# A nanobody against the S1 domain of polyribonucleotide nucleotidyltransferase

The target was the S1 motif domain of polyribonucleotide nucleotidyltransferase, an RNA-degrading enzyme, from *Polynucleobacter necessarius* subsp. *necessarius*.

Target sequence: GKIYEGPVVKLLEFGALVNILPGKDGLLHISEISNERVKEVKDYLAEGQVVRVKLLAADERGRLRLSLK

Starting nanobody: EVQLVESGGGLVQPGGSLTLSCAASGSIFDFYIMAWYRQAPGKKRELVAEIMSDGEINYMDSVKGRFTISRDNAKNSVYLQMNSLRAEDTAVYYCAALDFEGSYWKGEHWGQGTLVTVSS

In silico complex, binder last:
Amino acid sequence: GKIYEGPVVKLLEFGALVNILPGKDGLLHISEISNERVKEVKDYLAEGQVVRVKLLAADERGRLRLSLK
Amino acid sequence: EVQLVESGGGLVQPGGSLTLSCAASGSIFDFYIMAWYRQAPGKKRELVAEIMSDGEINYMDSVKGRFTISRDNAKNSVYLQMNSLRAEDTAVYYCAALDFEGSYWKGEHWGQGTLVTVSS
């Protein structure tokens, strides 16, 4: 659950990539953007936008899952 | 280059079942997310189901209890079992995958789609 702050790097159908540390991007999944249903990522986030995200998990390959909740 | 190829679409009666398959080509079978989307005529493409690399699964509300996503890493494949089909399920179904290598973005991949028509 550690909190990081960093820019949205890219918008995707699945959510957004957010850079939280040098060389480390994580997935902010569309279901983790808001407590309300998010239909489109672009309605809530923009590339270059700085967000505060919580690190939920990393898998065996170091792929990071993030949340705005 | 990763290619996703869907199969299993067709015409089915309401209440019927179909199994969709998506095969991924390439040396990497450990996509971060594999998912099914669908697009009905005149509507926006919507997520139907997804399965994460850690096994977490998400479904859209209207298909919960009727559709099941599964993945076979040995075959680089993902499946969508569709039961109790309704006319509203008529759409082109797309396989999609999100590919990370370590912490690096590598791509978002999409198949060409397979048509499912539910009609009496």

The target's site spanned strands and loops, combining hydrophobic L12, F14, L17 and L27 with basic R61, R63 and R65 and acidic E13, E40 and D59. Numbering is sequential along each chain, without an antibody scheme.

All structures and outcomes came from computation rather than measurement. Each trial was compared with the reference, the best design up to that point.

## M to W at position 52

Tryptophan replaced the binder's M52, a CDR2 residue that only grazed target R65. With this replacement, binding was expected to increase greatly, and the variant became the reference. W52 lay against target L27, H29 and R65. Its broad ring probably covered surface that methionine left open, outweighing a hydrogen bond and a salt bridge lost elsewhere.

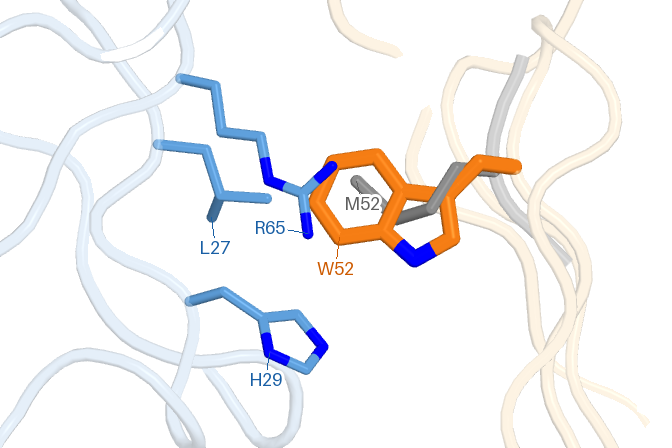
M (gray) to W (orange) at position 52, with target L27, H29 and R65 in blue. Each close-up shows one of several predicted models, with close polar atoms joined by dashes; the text follows the consensus of the predictions, so the two can differ.

## S to D at position 103

Aspartate replaced CDR3's S103, which touched target K24 and hydrogen-bonded to the G23 backbone. Checked in silico, the replacement looked neutral and was not kept. D103 merely brushed target G23, suggesting that the serine's contacts mattered little.

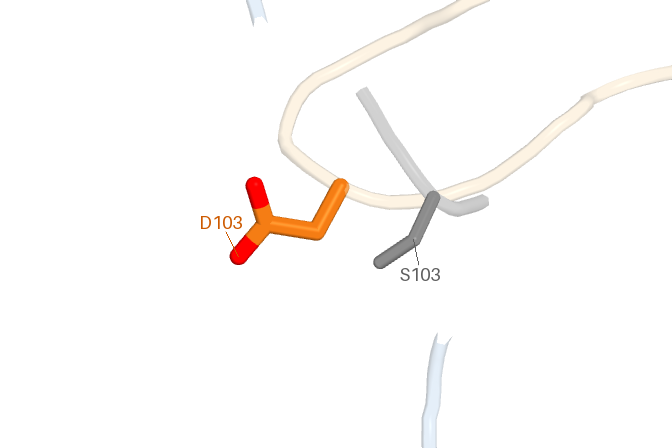
S to D at position 103, with the old binder superimposed on the new pose.

## Y to D at position 32, L to V at 98, E to Y at 101

CDR1's Y32 had rested on target L27 and R63. In CDR3, L98 had touched target L12, F14 and L27, and E101 had paired with target R61. With all three replaced, contact was predicted to weaken sharply, and the reference stood. No reliable pose emerged; lost hydrophobic packing was a plausible cause, but no single replacement could be blamed.

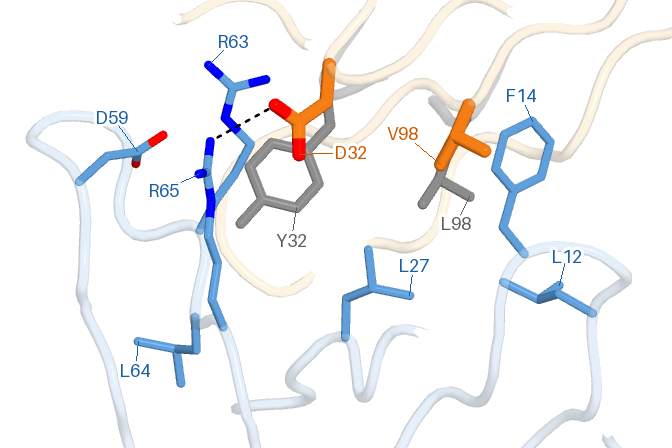
Y to D at position 32 and L to V at 98, with target F14, L27 and R63.

## G to L at position 102

Leucine replaced CDR3's G102, which skimmed target D25, R61, G62 and R63. On this prediction, binding would be about the same, so glycine stayed. L102 settled against target G62 alone, apparently burying too little surface to help.

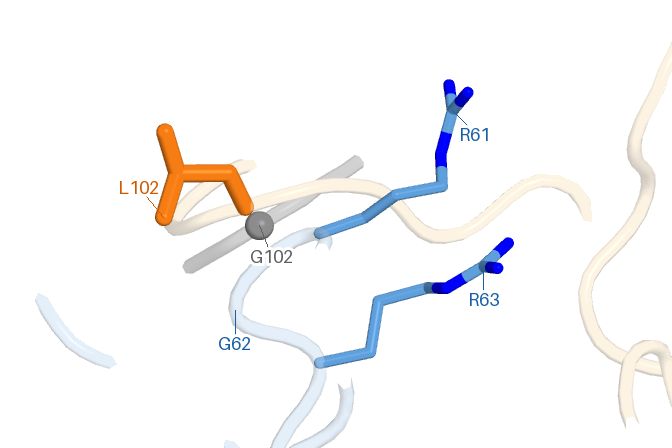
G to L at position 102, with target R61, G62 and R63.

## Y to T at position 32, S to A at 53, G to L at 102

The same leucine accompanied replacements of binder Y32, which covered target L27 and R63, and CDR2's S53, hydrogen-bonded to that arginine. In silico, this looked like a downgrade and was dropped. T32 hydrogen-bonded to target R63, A53 had no steady partner, and L102 made only glancing contacts. Since leucine alone had been neutral, the lost ring or serine hydroxyl probably mattered.

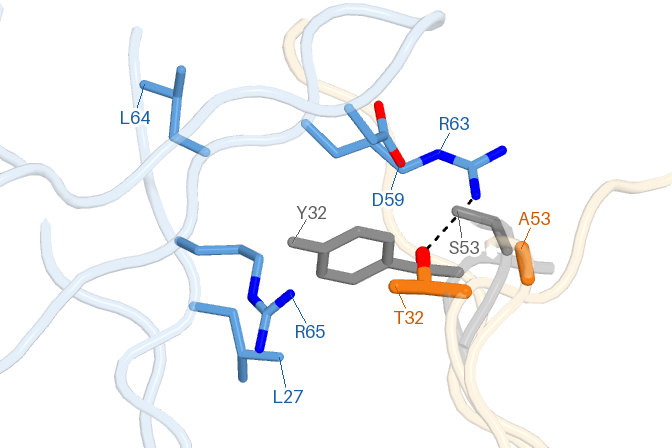
Y to T at position 32 and S to A at 53, with target L27 and R63.

## D to T at position 30, F to V at 31

In CDR1, D30 had formed a salt bridge with target R61, while F31 grazed target R63. Once both were replaced, binding was expected to stay level, and the reference remained. T30 made backbone hydrogen bonds to both arginines, perhaps offsetting the lost charge pair; V31 stayed peripheral.

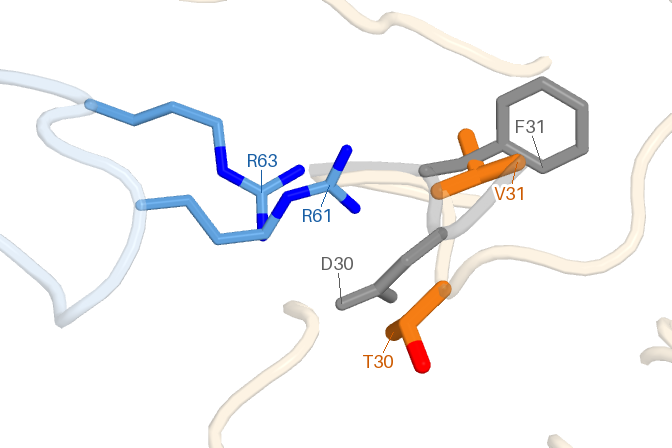
D to T at position 30 and F to V at 31, with target R61 and R63.

## G to T at position 102

Threonine replaced the binder's lightly engaged G102. The computed result looked like a draw, and glycine was retained. T102 touched target K24 and L64 and hydrogen-bonded to the D25 and G62 backbones. The contacts did not explain why nothing was gained.

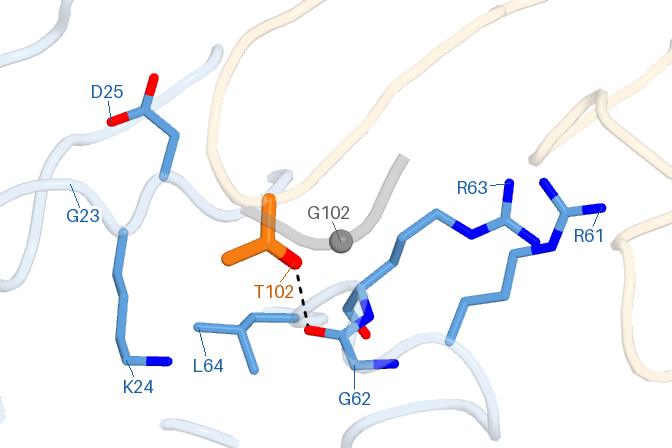
G to T at position 102, with target K24, D25, G62 and L64.

## D to Q at position 30, W to E at 52, F to R at 100

Binder D30 had paired with target R61, W52 had covered target L27, H29 and R65, and CDR3's F100 had met target D25, G26 and R63. With these replacements, modelled contact weakened greatly, and none was kept. The pose was uncertain. Exchanging two interface rings for charges was probably costly, though the effects were inseparable.

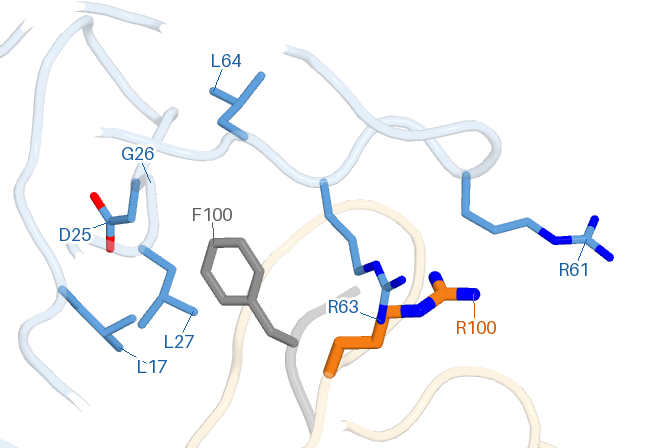
F to R at position 100, with target D25, G26 and R63.

## Y to E at position 32

Glutamate replaced the binder tyrosine lying on target L27 and R63. On this prediction, binding would be far weaker, so tyrosine stayed. E32 formed a salt bridge with target R63 but left L27 and sat near acidic D59. Repulsion and lost packing likely outweighed the new pairing.

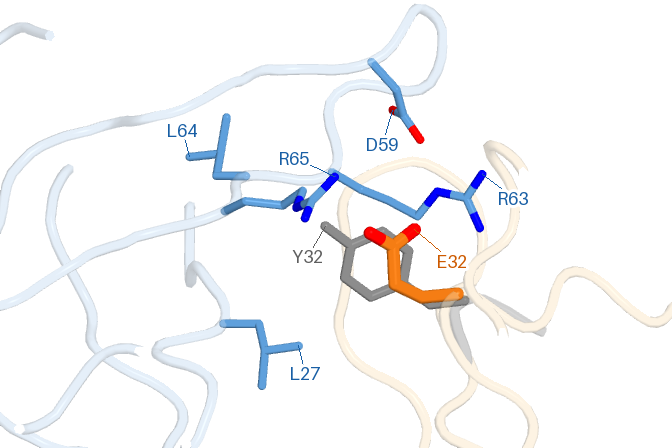
Y to E at position 32, with target L27, D59 and R63.

## F to L at position 31, E to G at 101, Y to S at 104

Binder F31 had brushed target R63, E101 had paired with target R61, and CDR3's Y104 had lacked a steady partner. Checked in silico, the combination looked like an upgrade and became the reference. None of the new residues held a lasting contact, although binder W105 gained one with target D25. The contacts left the benefit unexplained; CDR3 may have settled differently.

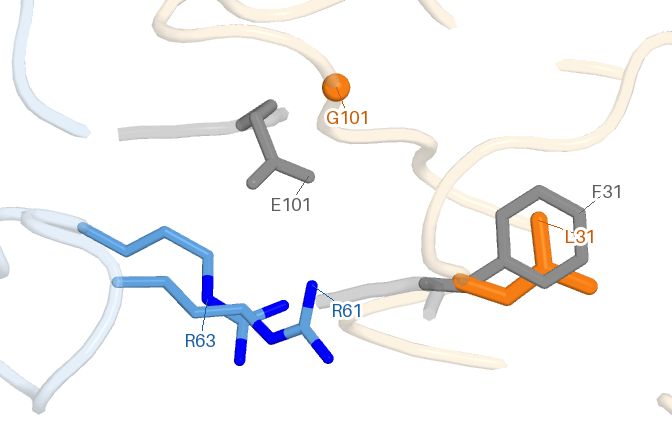
E to G at position 101 and F to L at 31, with target R61 and R63.

## L to G at position 98

Glycine replaced the binder leucine spanning target F14 and L27. Contact was predicted to weaken greatly, and leucine was retained. G98 scarcely reached target F14 and the pose shifted, suggesting that leucine had seated the binder on the hydrophobic patch.

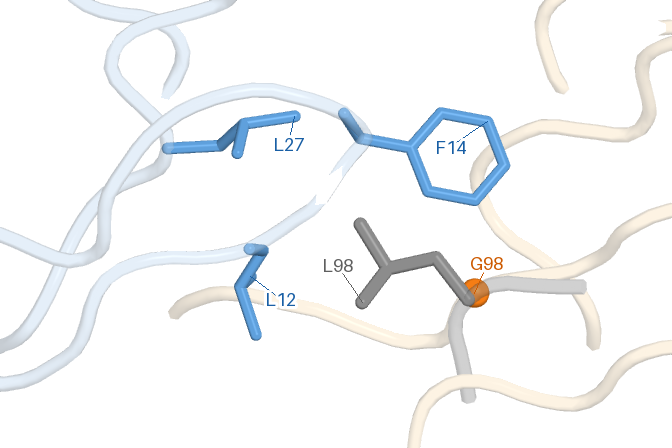
L to G at position 98, with target L12, F14 and L27.

## A to F at position 35, A to Y at 97

Aromatic residues replaced CDR1's A35, which pressed against target F14, and CDR3's A97, which hardly reached it. Predicted binding was much weaker, and both were discarded. F35 still met target F14, but Y97 had no steady contact and binder I33 lost its hold on that ring. Crowding was a likely cause.

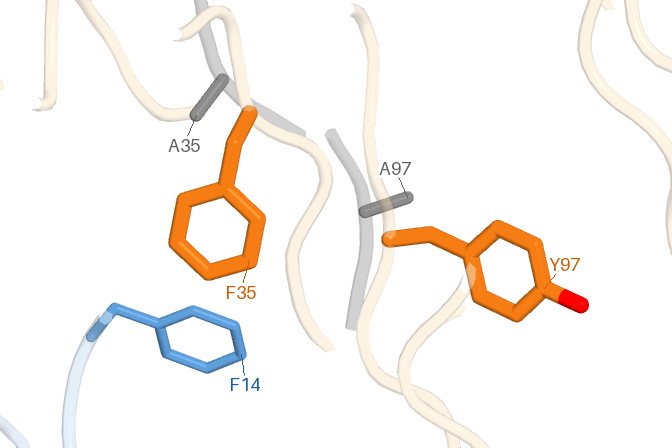
A to F at position 35 and A to Y at 97, with target F14.

## Y to W at position 32, W to F at 105

Binder Y32 and CDR3's W105 had both touched target L27 and R63, the latter also reaching target L17 and D25. With both replaced, binding was expected to increase, and this became the reference. W32 extended its contacts to target L64 and R65, while F105 lay on target K10, L12 and L17. Either ring, or both, may have fitted better.

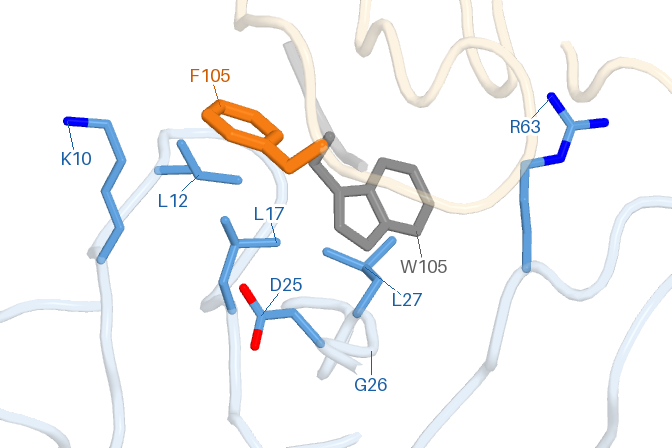
W to F at position 105, with target K10, L12, L17 and D25.

## W to F at position 32

Phenylalanine replaced the binder tryptophan covering target L27, R63, L64 and R65. In silico, it looked like a step down, so tryptophan stayed. F32 kept three of those partners but missed target L64, suggesting that the larger ring's reach was useful.

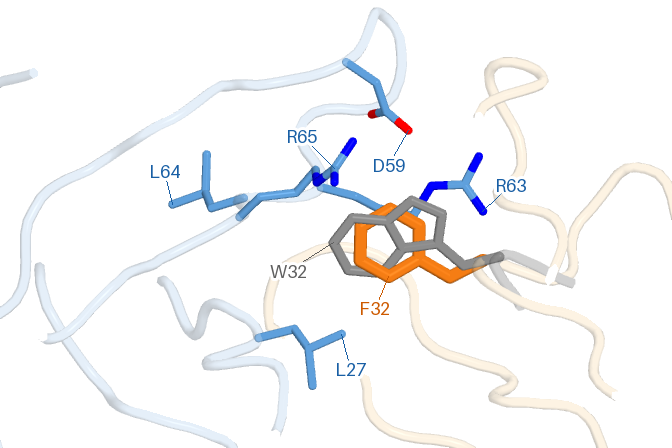
W to F at position 32, with target L27, R63, L64 and R65.

## L to Y at position 98

Tyrosine replaced binder L98, which lay against target F14 and L27. When it was introduced, modelled contact weakened markedly, and the reference stood. Y98 kept only target F14, which binder A96 no longer touched. The rigid ring probably fitted this space poorly.

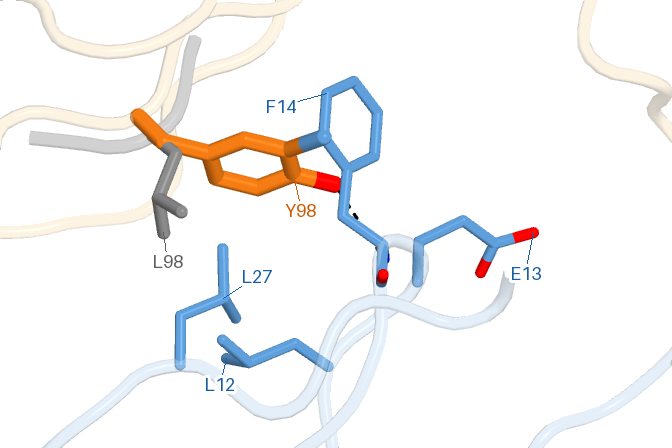
L to Y at position 98, with target F14 and L27.

## W to R at position 32

Arginine replaced binder W32, which had covered target L27 and R63 through R65. On this prediction, binding would be far weaker, and the replacement was dropped. R32 still touched target L27 and R63, but its positive charge near R63 and R65 probably caused repulsion.

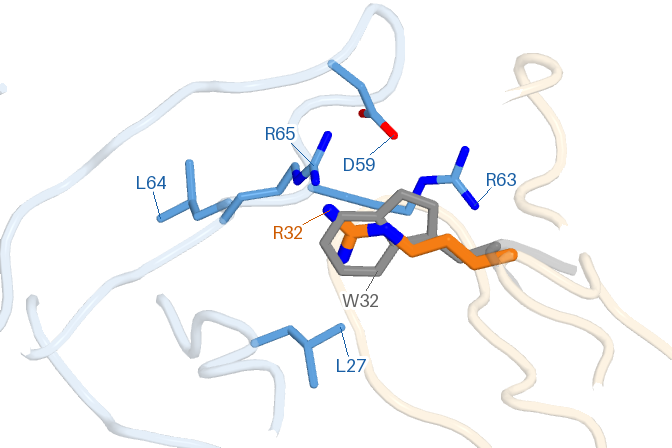
W to R at position 32, with target L27, R63 and R65.

## L to I at position 98, E to R at 108

Binder L98 had bridged target F14 and L27, while CDR3's E108 hydrogen-bonded to the backbone of target E13 and F14. Once both were replaced, binding was expected to fall steeply, and neither was kept. I98 touched target L12 and F14 but lost L27, and R108 paired with target E13. That salt bridge apparently could not repay the lost packing and backbone bonds.

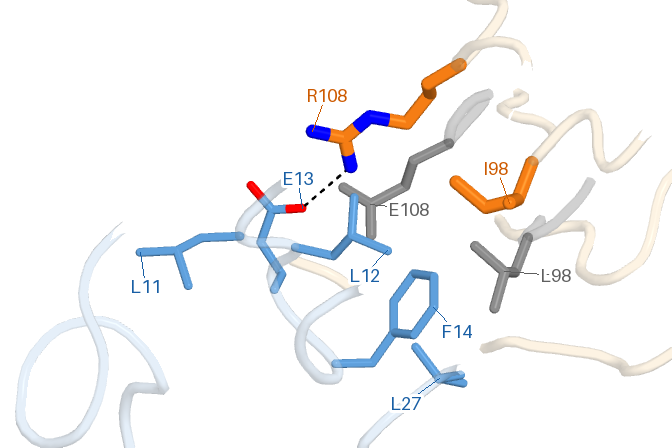
E to R at position 108 and L to I at 98, with target E13, F14 and L27.

## L to Y at position 98, F to L at 105

Binder L98 had contacted target F14 and L27, and F105 had rested on target K10, L12 and L17. Computationally, the pair looked like a major downgrade and was set aside. Y98 again missed target L27, and L105 lost target L12. Tyrosine alone had been costly, so the leucine's share remained unclear.

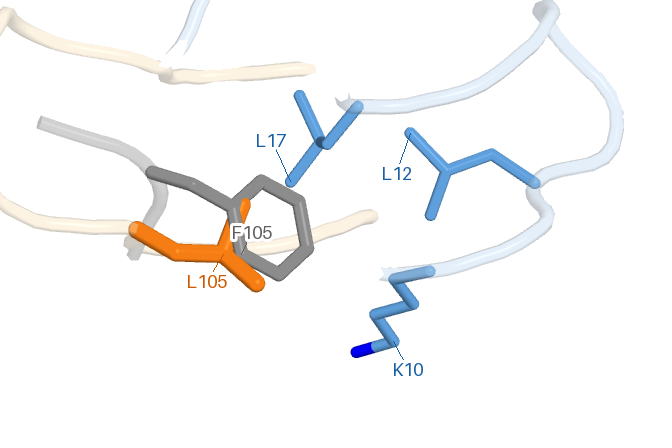
F to L at position 105, with target K10, L12 and L17.

## F to P at position 29

Proline replaced CDR1's F29, which only brushed target R61. Contact was predicted to strengthen, and the variant became the reference. P29 had no steady partner, but its neighbor D30 now lay against target R61, and binder F100 gained a backbone hydrogen bond to target R63. Proline may have acted indirectly by shaping the loop.

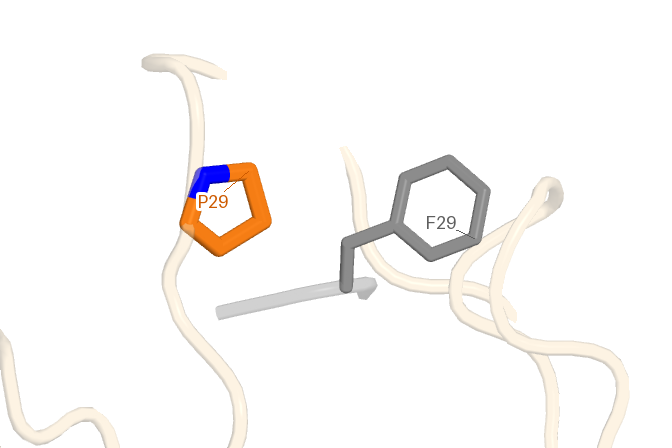
F to P at position 29, with the old binder superimposed on the new pose.

## The resulting design and the target's preferences

The best design carried P29, L31, W32, W52, G101, S104 and F105. It had a confidently modelled interface and was predicted to bind far better than the start.

Final sequence: EVQLVESGGGLVQPGGSLTLSCAASGSIPDLWIMAWYRQAPGKKRELVAEIWSDGEINYMDSVKGRFTISRDNAKNSVYLQMNSLRAEDTAVYYCAALDFGGSSFKGEHWGQGTLVTVSS

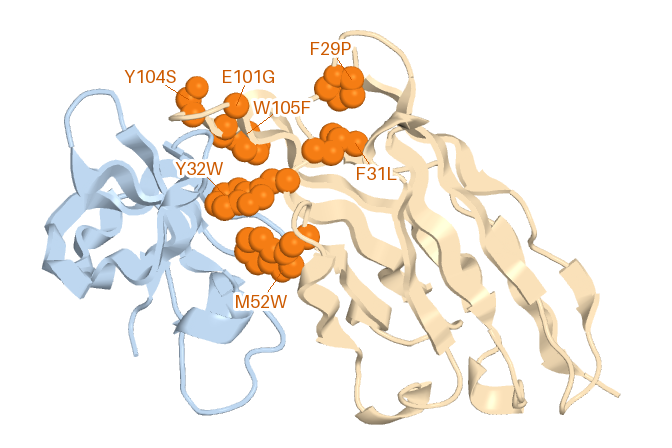
The final complex, with the target pale blue, the binder pale orange and side chains differing from the start as orange spheres.

The predictions favored broad aromatic rings, particularly tryptophan, at binder positions 32 and 52, over target L27 and the nearby arginines. Around target F14 they favored a close fit, with leucine at binder position 98 and, on joint evidence, alanines at 35 and 97 and glutamate at 108. Binder F100 and F105 added packing, while D30, K44, R45 and E56 paired with target R61, E40, E13 and R65, respectively.

Binder positions 29 to 31 and 101 to 104 tolerated some change. The predictions disfavored either charge or a smaller side chain at 32, glycine or tyrosine at 98, and salt bridges gained at the expense of hydrophobic packing.